# Side-chain changes in a minibinder against CcgAII

The target is the CcgAII protein from Enterobacterales, possibly one domain of it: MCEYHDYEIINKYRNIFSELSKTEQSRCGCVYEMYQRNLSTAIDGYLSELTQEDKRKVIQLARAEFDYISPEEITEAIRQNQEDGYCSHGLDPNCCPLGCGDI

The starting design was an 86-residue minibinder: SVEKEIEEIVRKFEELERKGELDFIKALKLNHELMKIMSKQLTKESRIIFERAYNAIVEKMAKKKMTPMQAMKLLIHIYKVLKARQ

Predicted structure:
């Protein structure tokens, strides 16, 4: 079975996702939920190019090493924040450094 | 329990620090989890004070003016002070 192929795929995407992580760390304004969502969205772009079998393995990598959450999980996290009285970034709107209380 | 959840996150901090694996993003994630757990235990007035302190602490940590362990300990200390005043 193709254990060498699995190794190559995982290493390729670990390197790609590591560079994405560096980019999103610089953009998140110290807001973890922004980091997680932006990185996960960027990862989704790469998942669409994979076969279903490779996609499953790359998702396991993304979840284990890059805090990946699916689009459905992002939607639910935003809904939960709203239900709890928080902005979409998981903070009180008056305290969000991204200015969520301005509108 | 809330205390058990806080203790579990503190153990994760300490384990990562011991291994030399406690980088900024891991510290940001764990401090965010602490902030969310602790904020839910505070009145609205205390929560505003606490979350403003949280924002300042993570900014200092990002600028390396505070270590991840110092940030975590300060956050917990502020929470305990605010909780005791309620």
């Amino acid at each position: 079975m193709c254990e060498y192929h699995d190794y190559e795929i995982i290493n390729k995407y670990r390197n790609i996702f590591s560079e994405l992580s560096k980019t999103e760390q610089s953009r998140c304004g110290c807001v973890y939920e922004m980091y997680q969502r932006n990185l996960s969205t960027a990862i989704d772009g790469y998942l669409s190019e994979l076969t279903q079998e490779d996609k499953r393995k790359v998702i396991q990598l993304a979840r284990a090493e890059f805090d990946y959450i699916s689009p459905e999980e992002i939607t639910e996290a935003i809904r939960q924040n709203q239900e709890d009285g928080y902005c979409s970034h998981g903070l009180d709107p008056n305290c969000c450094p991204l200015g969520c209380g301005d509108i | 329990s809330v205390e058990k959840e806080i203790e579990e996150i503190v153990r994760k901090f300490e384990e990562l620090e011991r291994k030399g694996e406690l980088d900024f993003i891991k510290a940001l994630k764990l401090n965010h989890e602490l902030m969310k757990i602790m904020s839910k235990q505070l009145t609205k007035e205390s929560r505003i004070i606490f979350e403003r302190a949280y924002n300042a602490i993570v900014e200092k940590m990002a600028k390396k003016k505070m270590t991840p362990m110092q940030a975590m300990k300060l956050l917990i200390h502020i929470y305990k002070v605010l909780k005791a005043r309620q």

The target site included a helical patch around Gln25, Tyr32, Glu33 and Tyr35, the loop residue Asp67, and a loop running from Gly85 to Pro97. The binder met it with its second and third helices. All structures and binding effects described here were computed, not measured.

## The helical patch and a binder loop

The first variant was Ile25→Lys/Leu28→Arg. In the binder's second helix, Ile25 lay against the target's Gln25 and Tyr35, and Leu28 against its Cys30 and Tyr32. The bottom line was much poorer predicted binding. The complex could not be modelled reliably. Putting charges on a largely nonpolar surface was probably costly, though neither change was tested alone.

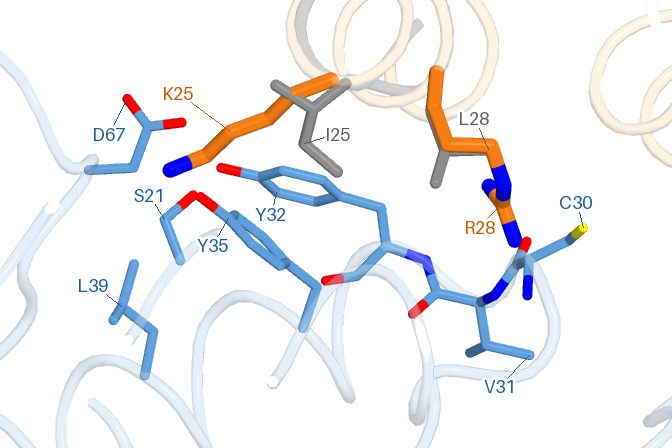
Ile25→Lys/Leu28→Arg laid onto the earlier design's pose near target Cys30, Tyr32 and Tyr35, with old side chains gray, new ones orange and target residues blue. Each close-up shows one of several predicted models, with close polar atoms joined by dashes; the text follows the consensus of the predictions, so the two can differ.

Thr43→Gly altered a binder loop residue with no lasting target contact. After this change, the model showed a large gain in affinity, and the variant became the running best. Gly43 made no steady contact either, but binder Lys36 now rested on target Tyr86, and binder Tyr54 on target Leu91. Glycine allows unusual backbone angles, which may have let the flanking helices settle better.

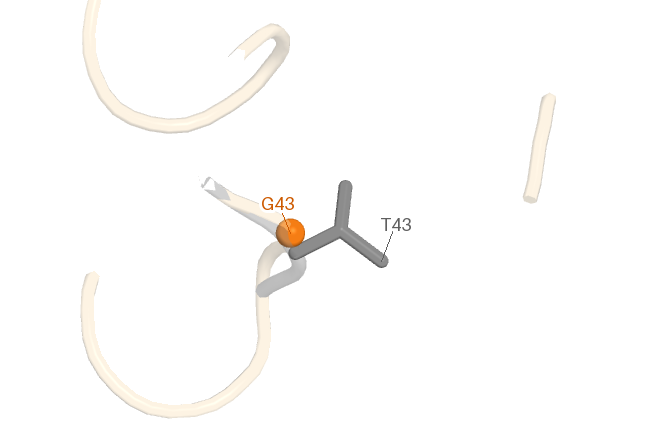
Thr43→Gly, with no target residue near enough to be drawn.

Ile25→Phe put an aromatic ring where isoleucine met the target's Gln25 and Tyr35. The predicted consequence was greatly weakened binding. No dependable binding arrangement emerged, perhaps because the ring was too bulky.

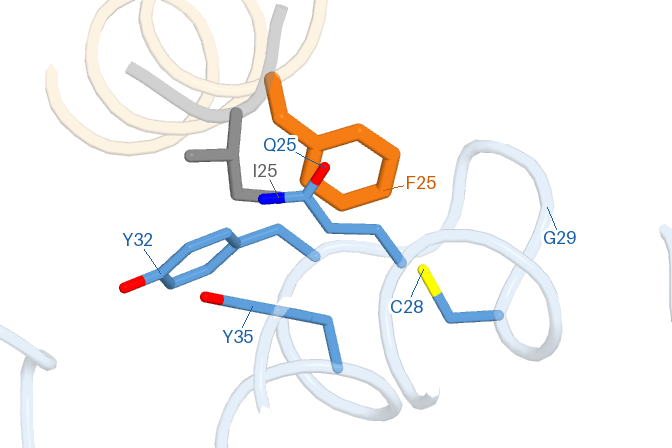
Ile25→Phe beside target Gln25, Tyr32 and Tyr35.

## Along the Tyr86–Cys95 loop

Glu51→Thr shortened a third-helix residue that touched target Cys95 and hydrogen-bonded to the backbone of target Asp92. Incorporating it was predicted to boost affinity, and it was carried forward with Gly43. Thr51 sat against both residues without that bond. Binder His32 reached target Gly90, while binder Lys36 and Ser39 gained hydrogen bonds to target Tyr86, the former involving backbone. A small, neutral residue probably suited the acidic Asp92 better and let the loop approach.

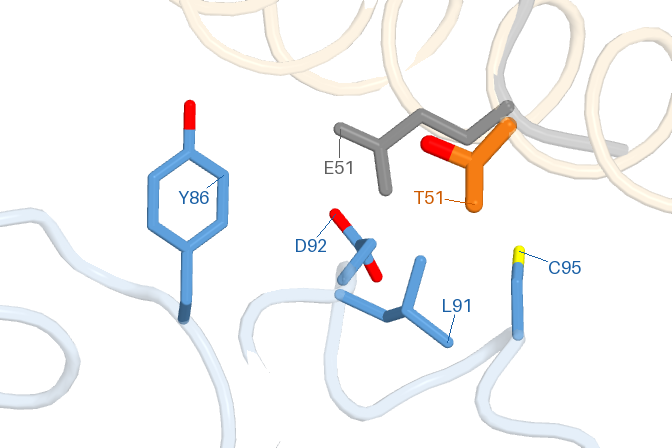
Glu51→Thr among target Tyr86, Leu91, Asp92 and Cys95.

Ile48→Met replaced a binder residue resting on the target's Asn94 and Cys95. On balance, computed binding was unaffected, and the running best stayed. Methionine kept only the Cys95 contact, suggesting that Asn94 contributed little.

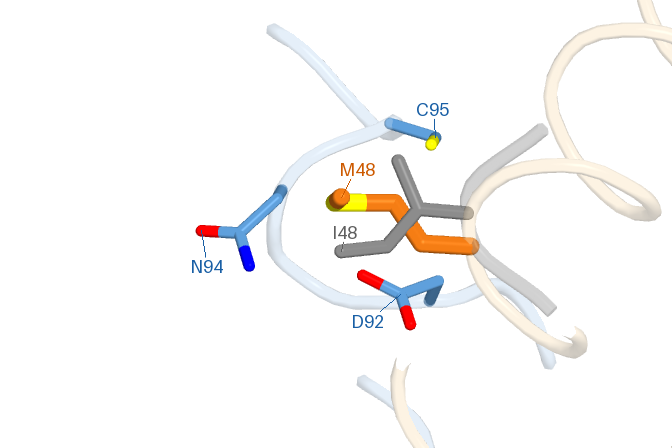
Ile48→Met near target Asp92, Asn94 and Cys95.

## Around Glu33 and Asp67

Lys36→Ile removed a binder lysine that formed a salt bridge with target Glu33, hydrogen-bonded to Asn81 and Tyr86, and lay against Tyr86 and Gly90. The variant was expected to lose much affinity relative to the running best. Isoleucine only grazed Tyr86 and Gly90, while binder His32 lost target Gly90 and binder Lys40 lost its contact with target Asp84. This polar site apparently needed lysine's reach and charged tip.

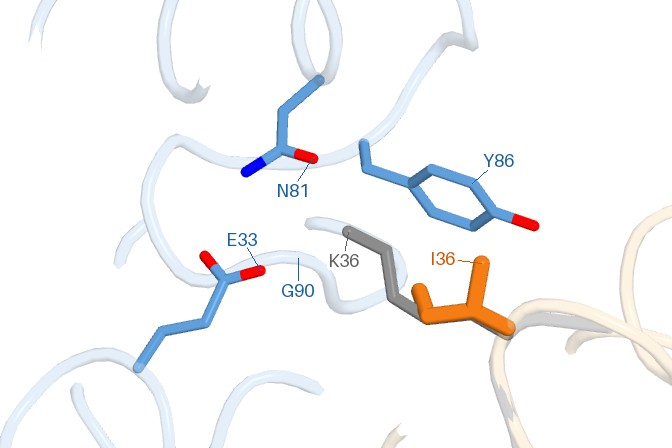
Lys36→Ile among target Glu33, Asn81, Tyr86 and Gly90.

Leu28→Trp/Lys29→Tyr introduced aromatics where Leu28 touched the target's Cys30 and Tyr32, and Lys29 lay along its Tyr32 and formed a salt bridge with its Asp67. The modelled result was sharply weakened binding. The binder's placement became uncertain, and crowding, the missing charge or both could have been responsible.

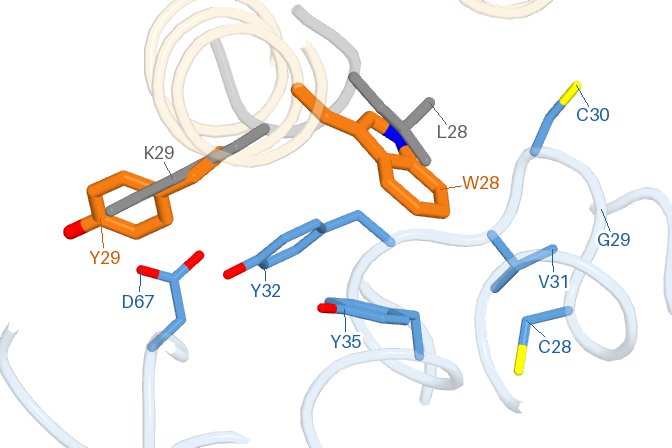
Leu28→Trp/Lys29→Tyr near target Cys30, Tyr32 and Asp67.

Lys29→Glu reversed the charge of the binder residue paired with target Asp67. This was predicted to reduce affinity greatly. Glutamate still touched target Tyr32, but its negative charge sat close to Asp67, probably replacing attraction with repulsion.

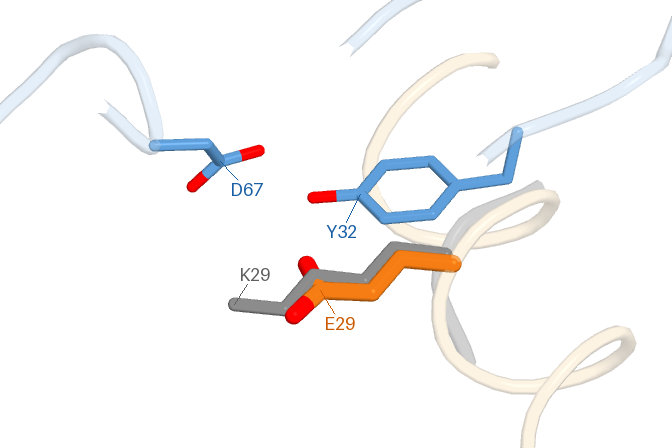
Lys29→Glu beside target Tyr32 and Asp67.

## Facing Asp92 and Cys95

Thr51→Tyr enlarged the binder residue lying against the target's Asp92 and Cys95. The upshot was far poorer computed binding. Tyrosine kept those partners and reached target Tyr86, but binder Lys40 lost target Asp84 and binder Tyr54 lost target Leu91. The ring may have wedged the surfaces apart, so its new contact came at the expense of others.

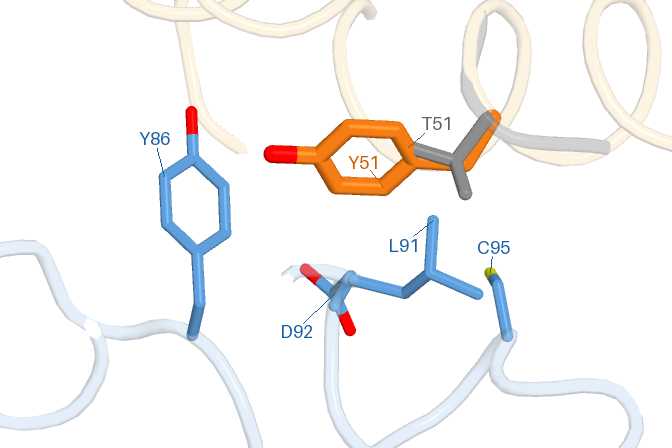
Thr51→Tyr among target Tyr86, Leu91, Asp92 and Cys95.

Ile48→Leu moved the branch point of the side chain touching target Asn94 and Cys95. Afterward, predicted affinity was on par with the running best, which was retained. Like methionine, leucine touched only Cys95, so exact shape seemed unimportant.

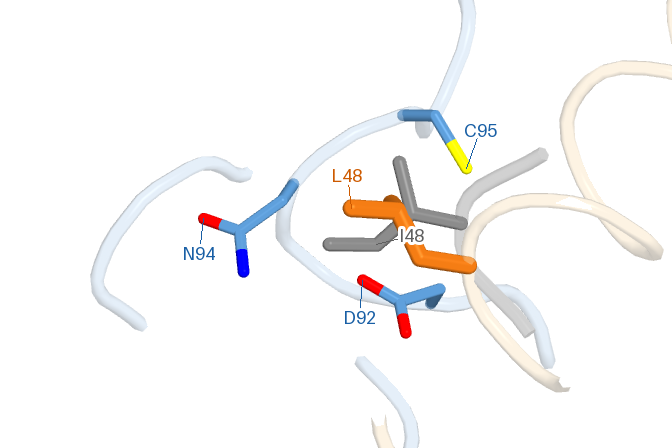
Ile48→Leu near target Asp92, Asn94 and Cys95.

## Near Cys30 and Tyr32

Glu59→Asp shortened a third-helix residue that just brushed target Cys30. The predicted consequence was preserved binding, and the change was not kept. Aspartate was equally remote, presumably leaving little to gain or lose.

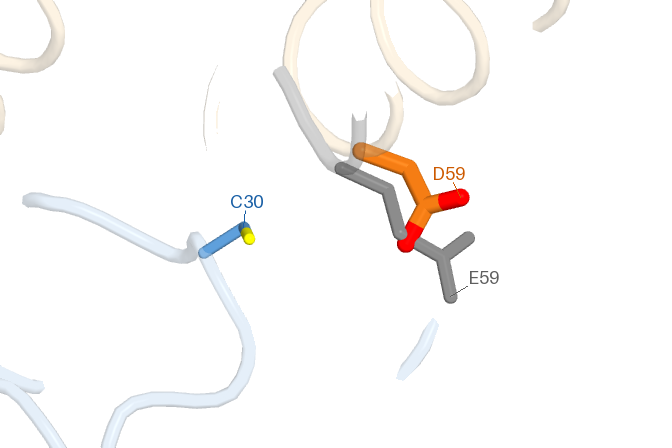
Glu59→Asp near target Cys30.

Lys29→Gln put a neutral amide in place of the lysine that met the target's Tyr32 and Asp67. Incorporating it cut modelled affinity sharply. Glutamine kept Tyr32 but lost Asp67. Since no like charges were involved, losing the salt bridge seemed enough to explain much of the damage with glutamate too.

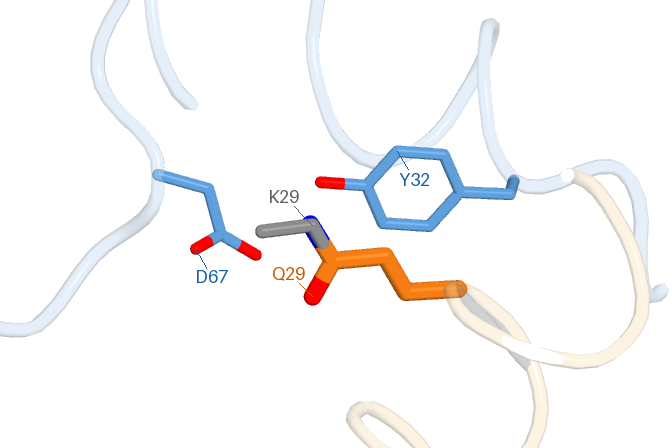
Lys29→Gln beside target Tyr32 and Asp67.

Glu59→Asn removed the charge from the binder residue at the fringe of target Cys30. Overall, predicted binding was unaffected, and Glu59 stayed. Asparagine also hardly met Cys30, so the charge appeared dispensable.

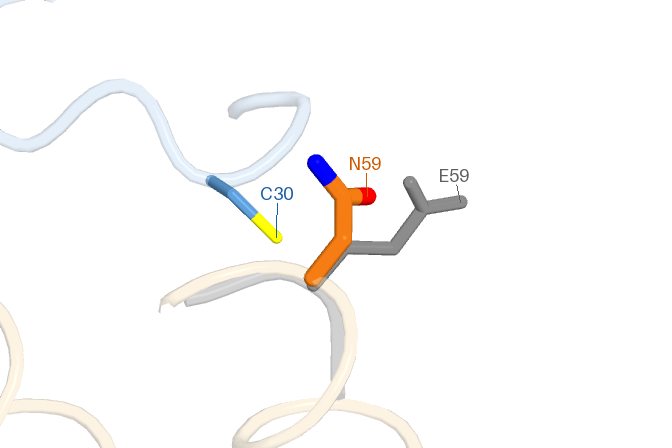
Glu59→Asn near target Cys30.

## The third helix at Cys95 and Cys30

Arg52→Leu replaced a binder arginine lying against target Cys95. The variant showed parity with the running best in computed affinity and was set aside. Leucine made the same contact, which probably required only a hydrocarbon surface.

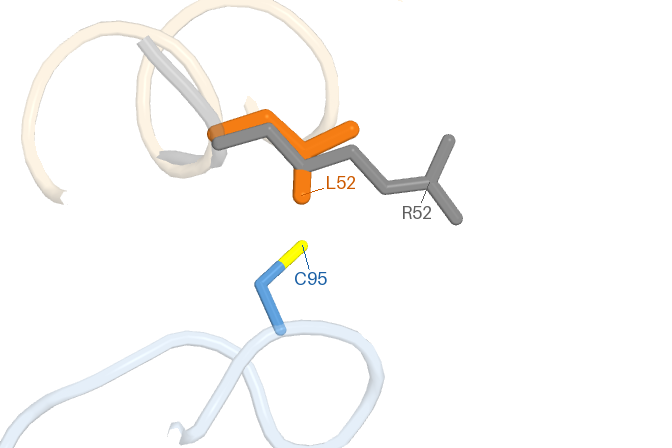
Arg52→Leu beside target Cys95.

Thr51→Asn offered the target's Asp92 and Cys95 a different small polar neighbor. Binding was predicted to be preserved, and threonine remained. Asparagine touched both, although binder Ser39 lost its hydrogen bond to target Tyr86 and binder Ile48 lost target Cys95. Those contacts seemed expendable, and the result fitted a preference for compact, neutral residues at 51.

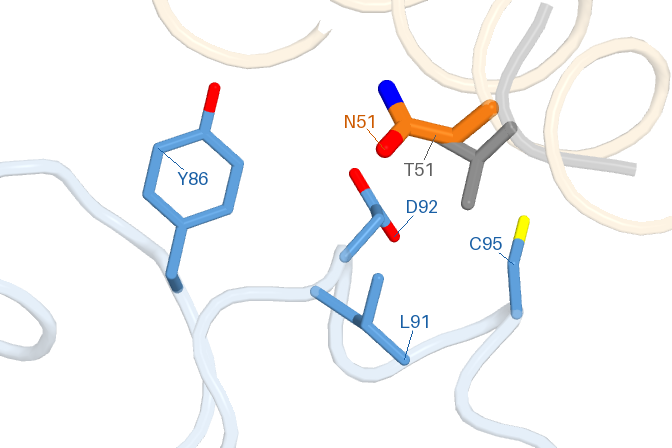
Thr51→Asn among target Tyr86, Leu91, Asp92 and Cys95.

Glu59→Tyr placed a ring where glutamate skimmed target Cys30. This was not expected to alter affinity, and it was not adopted. Even tyrosine scarcely reached Cys30, suggesting that the position lay outside the working interface.

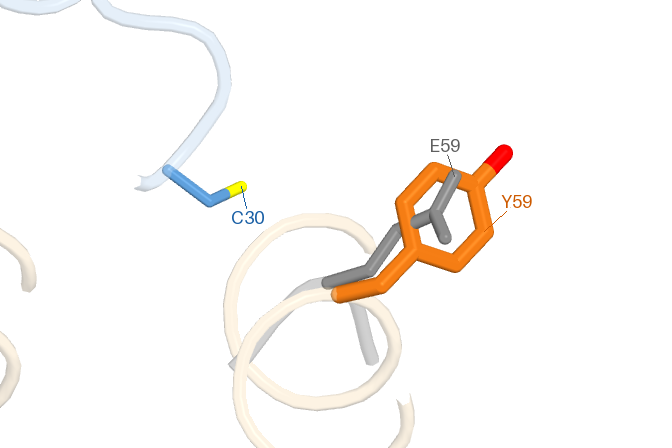
Glu59→Tyr near target Cys30.

## Tyr35 and the loop out to Pro97

Ile25→Leu exchanged isomers at a binder position that by now touched the target's Gln25, Tyr32 and Tyr35. The bottom line was poorer predicted binding, though the loss was smaller than with phenylalanine. Leucine had the same partners, so the contacts did not explain it; isoleucine's shape may simply have fitted more closely.

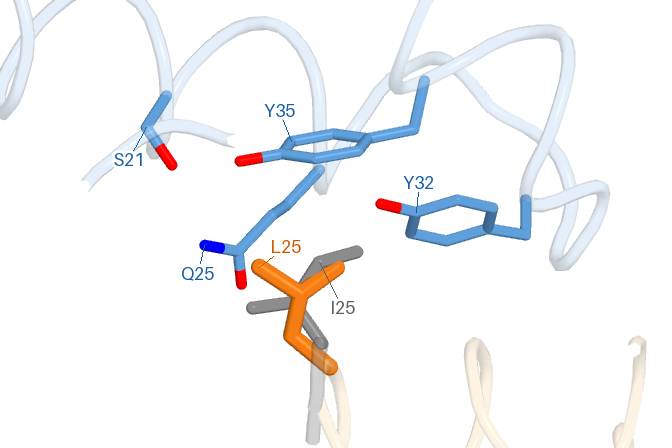
Ile25→Leu among target Ser21, Gln25, Tyr32 and Tyr35.

Ile48→Pro put a backbone-constraining residue where isoleucine met target Asn94 and Cys95. After this change, modelled affinity roughly matched the running best, which stayed. Proline only grazed target Asp92 and Cys95, again implying that position 48 contributed little. Proline often disrupts helices, but may have been tolerated near this one's start.

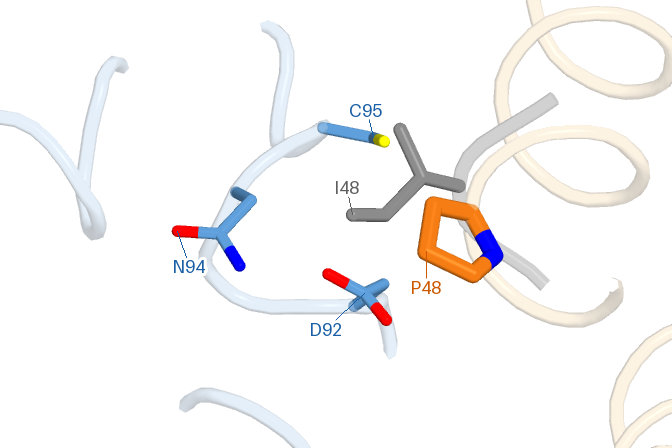
Ile48→Pro near target Asp92, Asn94 and Cys95.

Ser39→Gly/Asn55→Met changed binder residues that hydrogen-bonded to target Tyr86 and to the backbone of target Cys95, respectively. The predicted consequence was strengthened binding, and the variant became the running best. Both bonds disappeared: Gly39 hardly touched Tyr86, and Met55 lay on target Pro97. Binder Lys40 gained a backbone hydrogen bond with Tyr86, and binder Arg47 a hydrogen bond to the backbone of target Gly85. Glycine may have made room for the loop, and methionine may have suited the nonpolar proline ring, but their contributions could not be separated.

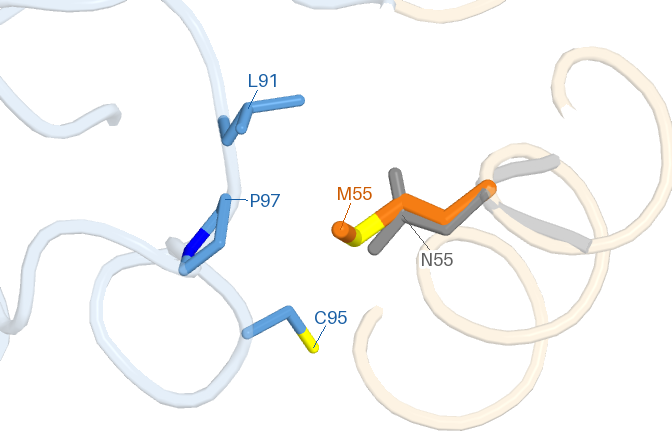
Asn55→Met near target Leu91, Cys95 and Pro97.

## The whole interface

The best design overall carried Ser39→Gly/Thr43→Gly/Glu51→Thr/Asn55→Met. It was predicted to bind far better than the starting design, with a confidently modelled interface.

Its sequence was: SVEKEIEEIVRKFEELERKGELDFIKALKLNHELMKIMGKQLGKESRIIFTRAYMAIVEKMAKKKMTPMQAMKLLIHIYKVLKARQ

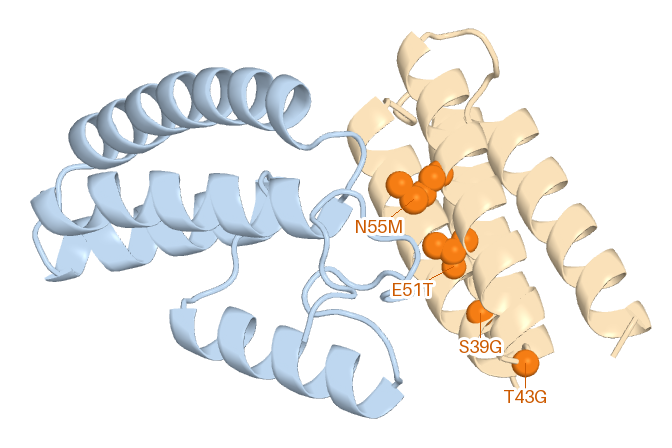
The whole final complex, with the target pale blue, the binder pale orange and side chains that differ from the start shown as orange spheres.

## What CcgAII wants from a binder

The predictions favor lysine at binder positions 29 and 36, facing the target's Asp67 and Glu33. Every replacement tried at either was strongly disfavored. Binder Lys40 and Arg47 extend this charge pairing to target Asp84 and Asp92, while binder His32 hydrogen-bonds to target Glu33 and binder Tyr54 covers target Leu91, although none of these was varied.

Against the target's Tyr32 and Tyr35 patch, the models favor aliphatic side chains: isoleucine specifically at binder position 25, and probably leucine at 28, which was changed only in pairs. Variants bringing charges or large rings here fared badly.

Along the target's Tyr86–Pro97 loop, they favor a small, neutral residue at binder position 51, avoiding glutamate and especially tyrosine, and glycine at 39 together with methionine at 55. Glycine is also favored at 43, despite making no steady contact itself. Binder positions 48, 52 and 59 accepted every replacement tried, with no clear predicted gain.